Researcher: The target is the histidine-containing phosphotransfer protein of Hevea brasiliensis, possibly just one domain of it: MENDPLRQQIATVKQSLLDEGTVEPHFFHLEQLQSPEDPNFLERAIGLLYTDSMKVTNDMERLLENQPVDFAAIIRLVQQLRGMSASLGAQKVKERVLALLGNCEQGHVERSKASLQVLKLELGTLKARLDPYFQLVRQARPANGAGGGPP

The starting design is an 84-residue minibinder: MKEYKKEITLKYKGVTYYFLEDEDGDILMALADKEIFEEYKEDVEDEYFYDKNGEGYEFSNKILSKLIYERLKELEEKEEKEKK

This is the structural model for those sequences.
């Protein structure tokens, strides 16, 4: 069975994600690790980034309000996000993490606060762009619902 | 006296993945870019971070890295058996 319009839409969204630098090709290489037994592997893997980044960025916000700012603690948290975003191929998130890292290393409190907010926005954008992609992929799955069609 | 960290390379469908394993067999990182792997492996730590209440939590990157590694090993084994 061919879902040509749906498959074309998936290809268009995938290309847009690559062209805008939201993800690197490595992100979609991870998609190849999925199987009928674990069809949501990639979605589950990116979910680890979402969960961890929420906690880590909240901790960074609190640490940036301290006087004086403990940049060593913040840098350790930023390095964790750097590793995860690199492993997943989340290129724009990685870029924002690197910008935040640079500001923290230079001890620039206000620049660090600003780049943290940009990072948080980028994480939200990543999720907003990937959720529709995964929705399309699920719709394109060859298996029909066993209990009947949706309303 | 320093803990040994072992480098592992796995290839699947034309993509090379680079892993760093500690002496306990824990996968500390997983990257598909050699240049980034060589840079990051010097900075990776297998430690807990502590929140404002003094409670520790595990590196999520370690959890993600293990997930990728184990899945690749499973797929490699399936391919090897299917060739026989």

How does it sit?

Modeller: The binder's second helix lies across a largely hydrophobic target patch that includes Leu33, Phe41, Ala45, Leu48 and Met84. Its third strand meets target Ala86 and Ser87, and its first helix reaches Gln79, Arg82 and Gly83. These structures, and every change in binding, are computed rather than measured.

Researcher: What does Tyr12→Leu + Ala30→Leu do to the binder?

Modeller: Predicted binding is essentially unchanged, so the starting design remains the running best. In the first strand, Leu12 only grazes target Leu33, which the larger tyrosine rested against. In the third, Leu30 keeps the backbone hydrogen bond to target Ser87 and adds packing there. The loss and gain may offset each other.

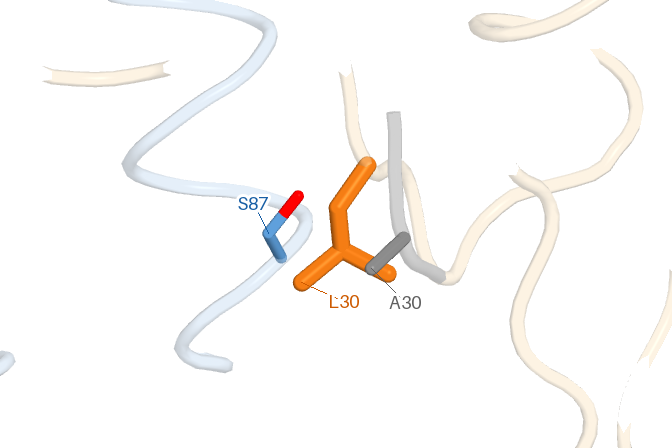
Ala30→Leu beside target Ser87, with the old side chain gray, the new one orange and target residues blue. Dashes in these pictures mark polar contacts in a single prediction; only those that persist from model to model count as bonds in the text.

Researcher: And Ala32→Pro + Glu58→Gln?

Modeller: Predicted affinity increases, and this mutant becomes the running best. Pro32 sits against target His26 as the alanine did, and may stiffen its loop. Position 58, in the fifth strand, makes no lasting target contact either way. Elsewhere, binder Lys52 no longer lies near the like-charged target Arg62. Neither substitution can be credited alone.

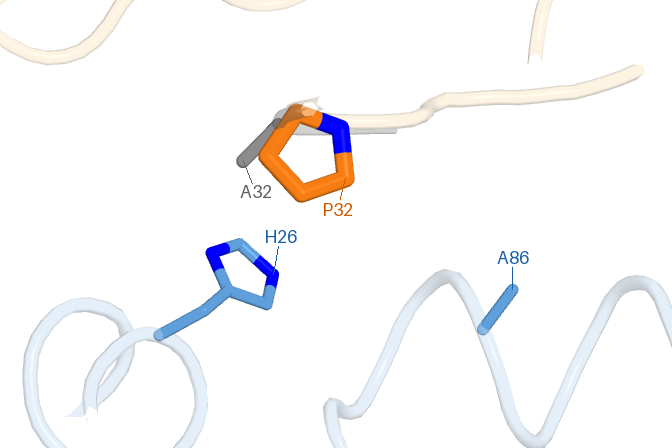
Ala32→Pro with target His26 and Ala86.

Researcher: What about Leu31→Ser + Leu67→Ile?

Modeller: Computed binding goes down, and the pair is dropped. Leu31, in the third strand, covers target Ala86 and Ser87, whereas the small, polar serine holds on to neither. In the second helix, Ile67 keeps target Phe41 but loses Arg44. Both substitutions give up packing, which probably explains the decline.

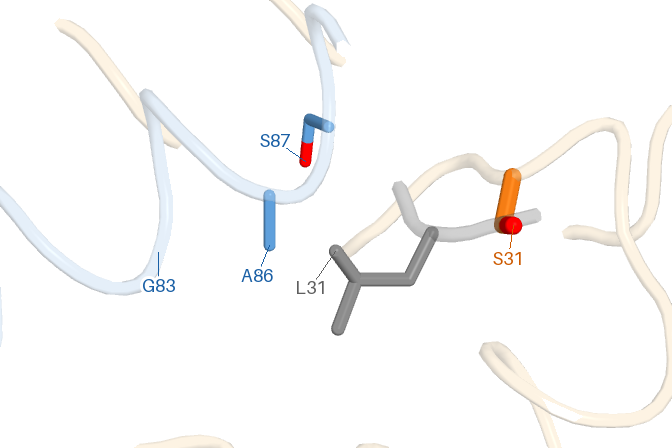
Leu31→Ser with target Gly83, Ala86 and Ser87.

Researcher: How does Tyr12→Phe + Phe59→Lys fare?

Modeller: It is predicted to weaken binding and is not kept. Phe12 retains the backbone hydrogen bond to target His29 and adds packing on His29 and Leu33. However, the loop residue Phe59 lay against target Val56, Leu77, Gln80 and Leu81, and lysine engages none of them. A charged side chain seems ill suited to that mostly nonpolar surface.

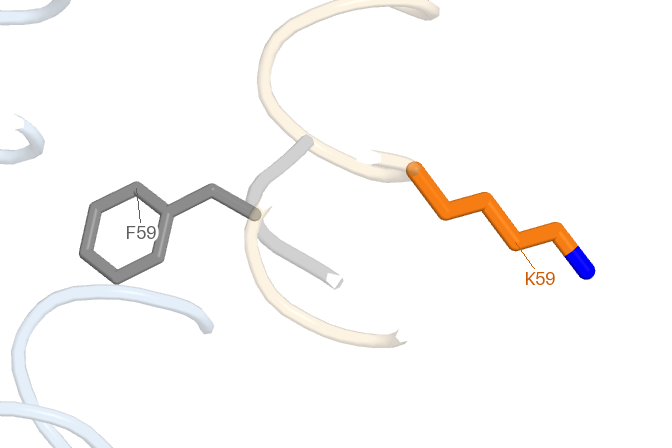
Phe59→Lys, with the old binder laid onto the new pose and no target residue close enough to draw.

Researcher: What happens with Lys13→Ser + Ser60→Trp?

Modeller: Predicted affinity decreases sharply, so the running best stands. Loop position 13 has only glancing contacts before and after. Ser60, in another loop, touches target Leu48 and hydrogen-bonds to Asp52, while tryptophan just brushes Met84. Binder Phe49 and Phe59 lose contacts too, suggesting that the bulky ring disturbs the surrounding fit.

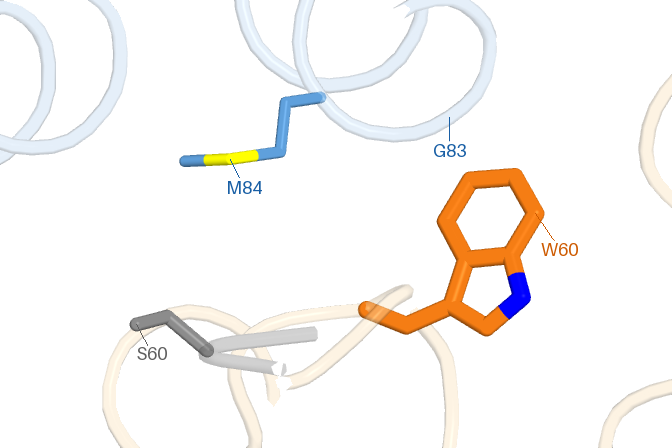
Ser60→Trp with target Gly83 and Met84, the old binder laid onto the new pose.

Researcher: And Tyr57→Met + Ile63→Met?

Modeller: The modelled interface deteriorates, and both are discarded. Tyr57, in the fifth strand, leans on target Lys55 and hydrogen-bonds to Asp59. Methionine trades those contacts for Val56. In the second helix, Met63 meets target Leu48 just as isoleucine did. The lost hydrogen bond might matter, but this pair cannot establish that.

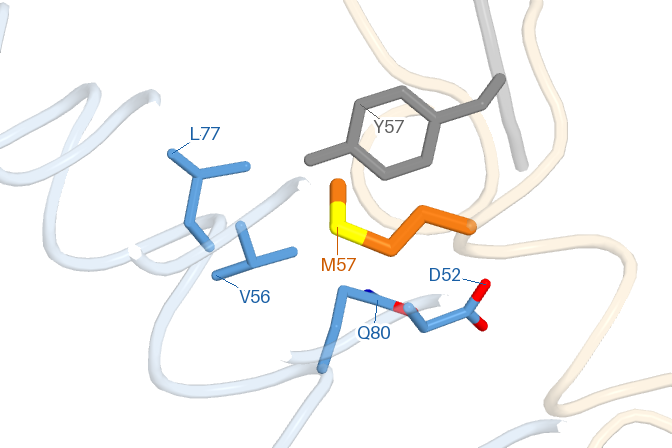
Tyr57→Met with target Asp52, Val56, Leu77 and Gln80, the old binder laid onto the new pose.

Researcher: What comes of Pro32→Thr + Arg71→Lys?

Modeller: Predicted binding is reduced, so neither carries forward. Thr32 still touches target His26, though it lacks proline's rigidity. Arg71, in the second helix, hydrogen-bonds to the target backbone at Leu33 and Gln34. Lysine loses those bonds while gaining Phe41 packing and a salt bridge to Asp38. Arginine's branched tip may suit this exposed backbone better.

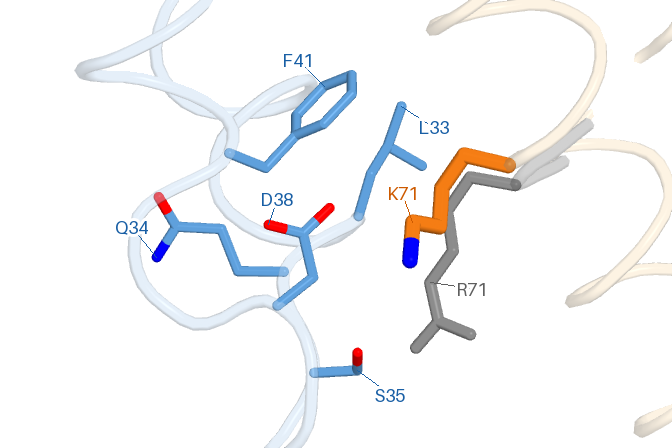
Arg71→Lys with target Leu33, Gln34, Ser35, Asp38 and Phe41.

Researcher: How about Tyr40→Met + Asp43→Leu + Tyr57→Leu?

Modeller: The modelled interface improves, making this the new running best. In the first helix, Met40 gives up tyrosine's hydrogen bond to the target Gln79 backbone and touches only lightly, but Leu43 settles against Gln79, which aspartate hardly reached. Leu57 exchanges target Lys55 and Asp59 for Gln80. New nonpolar packing may outweigh the lost bonds, though no single substitution is isolated. Evidently tyrosine's bond to Asp59 is not essential.

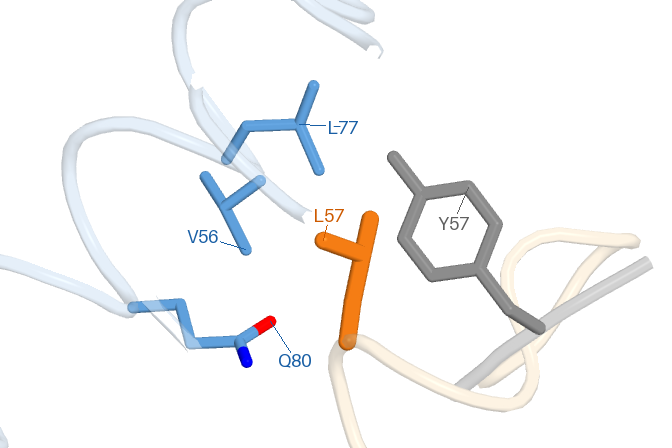
Tyr57→Leu with target Val56, Leu77 and Gln80, the old binder laid onto the new pose.

Researcher: What does Met40→Phe + Tyr48→Gly + Leu57→Tyr give?

Modeller: Computed binding stays about level, and the running best is retained. Phe40 sits more firmly on target Arg82 and Gly83. Glycine removes the fourth strand's Tyr48 contact with target Arg76, but Tyr57 moves onto that arginine instead of Gln80, perhaps compensating.

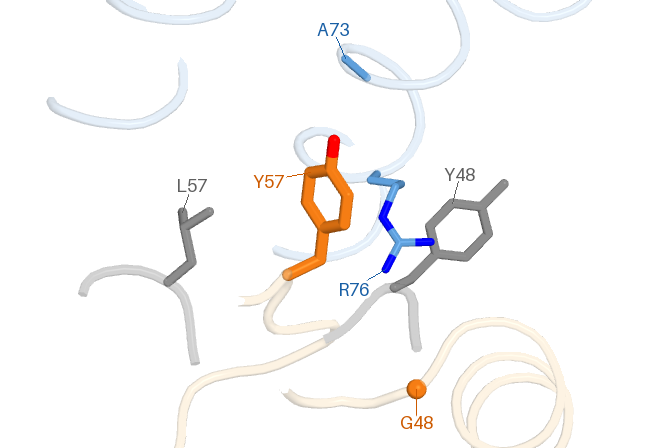
Leu57→Tyr and Tyr48→Gly with target Ala73 and Arg76, the old binder laid onto the new pose.

Researcher: And Leu31→Phe + Ser60→Thr?

Modeller: Predicted affinity decreases, so the mutant is set aside. Phe31 adds target Gly83 to the leucine's contacts, and position 60, now only loosely engaged, drifts from target Asp52 and Gln80 toward Gly83 and Ser87. Binder Leu64 loses target Met84. Two larger side chains could crowd this area, but the contacts offer no clear explanation.

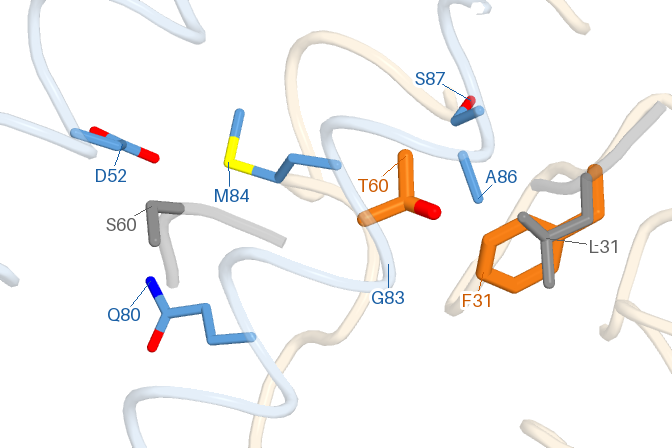
Leu31→Phe and Ser60→Thr with target Asp52, Gln80, Gly83, Met84, Ala86 and Ser87.

Researcher: What about Pro32→Phe + Leu57→Tyr?

Modeller: Computed binding goes down, leaving the running best in place. Phe32 keeps target His26 but loses Ser87, and binder Tyr17 loses its hydrogen bonds to both. Tyr57 finds no stable partner. The large ring at 32 may disrupt a corner where proline fits snugly.

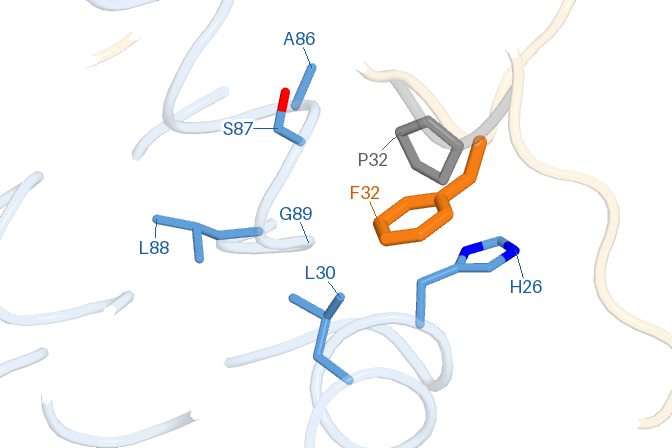
Pro32→Phe with target His26, Leu30, Ala86, Ser87, Leu88 and Gly89.

Researcher: How does Leu43→Glu + Asn61→Glu turn out?

Modeller: It is predicted to weaken binding greatly and is rejected. Glu43 abandons leucine's contact with target Gln79. Glu61, in the second helix, presses on target Met84, which asparagine only skimmed, while binder Leu64 loses that methionine. Putting a charge against a hydrophobic residue is plausibly costly, as is losing the Leu43 packing.

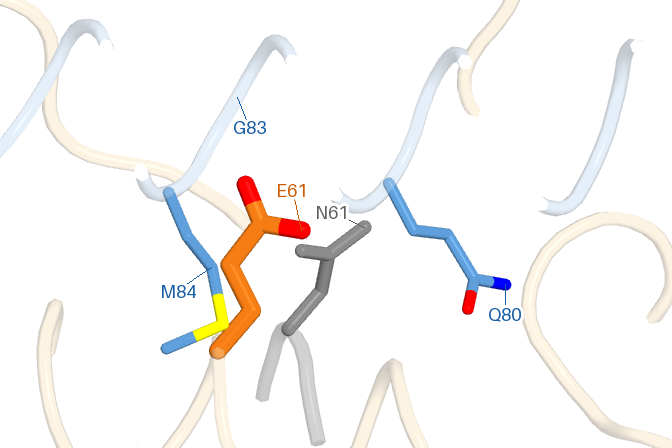
Asn61→Glu with target Gln80, Gly83 and Met84.

Researcher: And Met40→Phe + Leu57→Tyr, leaving Tyr48 in place?

Modeller: Predicted binding is about unchanged, and the running best stays. Phe40 again rests on target Arg82 and Gly83, while Tyr57 now lies against Leu77. The outcome is similar with or without Tyr48→Gly, so binder Tyr48 appears to contribute little.

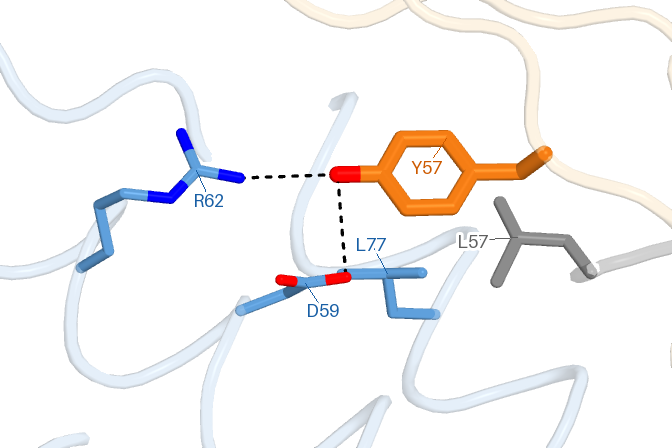
Leu57→Tyr with target Asp59, Arg62 and Leu77, the old binder laid onto the new pose.

Researcher: What of Pro32→Phe + Tyr48→Gly + Leu57→Tyr?

Modeller: The modelled interface deteriorates, so none is adopted. Gly48 loses target Arg76, while Tyr57 contacts Leu77 and Gln80 and hydrogen-bonds through backbone to the latter. Phe32 again loses target Ser87, and binder Tyr17's hydrogen bonds vanish again. The other two substitutions were tolerated alongside Phe40, which makes Phe32 the likeliest cause.

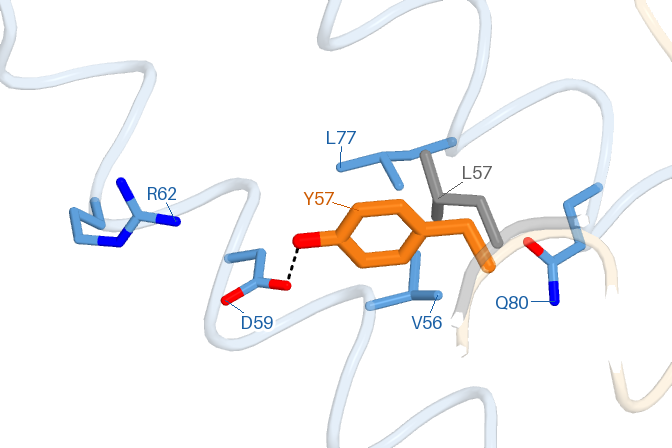
Leu57→Tyr with target Val56, Asp59, Arg62, Leu77 and Gln80.

Researcher: What happens with Phe49→Leu + Leu67→Tyr + Arg71→Phe?

Modeller: Predicted affinity decreases steeply, and the mutant is discarded. In the fourth strand, Leu49 lets go of target Gln79. Tyr67 keeps target Phe41 but leaves Ala45 for Gln34 and the Ser35 backbone. Phe71 retains only target Leu33, since its ring cannot make arginine's hydrogen bonds to the Leu33 backbone and Ser35. Binder Tyr17 loses contacts as well, suggesting a wider shift.

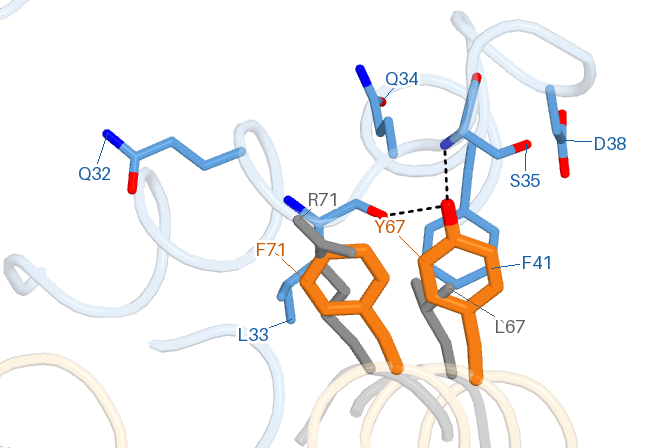
Leu67→Tyr and Arg71→Phe with target Gln32, Leu33, Gln34, Ser35, Asp38 and Phe41, the old binder laid onto the new pose.

Researcher: And Ile36→Leu + Ile63→Ala?

Modeller: Predicted binding is improved, and this becomes the running best. Leu36, in the first helix, only brushes target Arg82 and Ala86, while Ala63 still reaches Leu48. Elsewhere, binder Phe49, Leu57 and Phe59 gain target Ala73, Asp59 and Gln80 respectively, and Tyr48 loses Arg76. The smaller alanine may let the binder seat better, but its effect cannot be separated from that of Leu36.

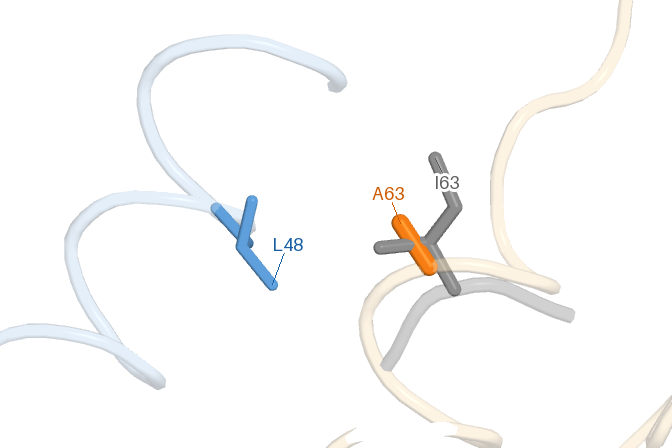
Ile63→Ala beside target Leu48.

Researcher: Which design is best overall?

Modeller: That last mutant, with much stronger predicted binding than the start and a confidently modelled interface. It carries Ala32→Pro + Ile36→Leu + Tyr40→Met + Asp43→Leu + Tyr57→Leu + Glu58→Gln + Ile63→Ala: MKEYKKEITLKYKGVTYYFLEDEDGDILMALPDKELFEEMKELVEDEYFYDKNGEGLQFSNKALSKLIYERLKELEEKEEKEKK

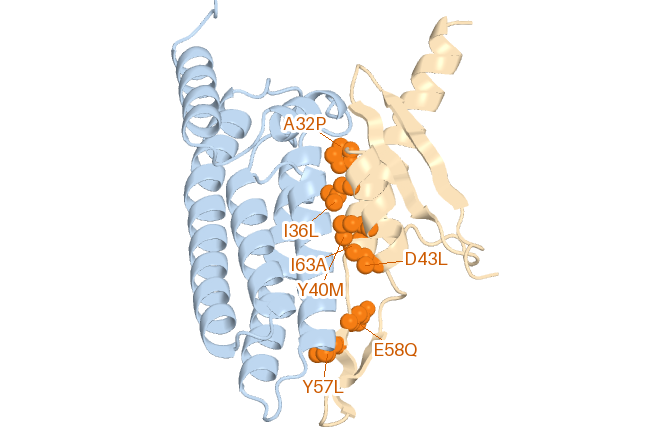
The whole final complex, with the target pale blue, the binder pale orange and side chains that differ from the start as orange spheres.

Researcher: So what does this target want from a binder?

Modeller: The predictions favor a hydrophobic second helix, with Ala63, Leu64 and Leu67 covering the target patch formed by Phe41, Ala45, Leu48 and Met84. They favor arginine at binder position 71, hydrogen-bonding to the target's Leu33 backbone and Ser35 and pairing with Asp38. Around target His26, Ala86 and Ser87, they favor binder Leu31 and a compact Pro32, with Tyr17 supplying hydrogen bonds. Along target Leu77 to Gly83, the preference is for nonpolar side chains such as binder Met40, Leu43, Phe49 and Phe59, bordered by salt bridges from Glu39 and Glu45 to target Arg82 and Arg76. Binder positions 40, 48 and 57 seem to allow some variety.

They disfavor mutants that put charges at binder positions 43, 59 or 61, aromatic rings at 31, 32 or 60, serine at 31, or replacements for Leu67 and Arg71. Since substitutions always came in groups, each of these preferences is an inference.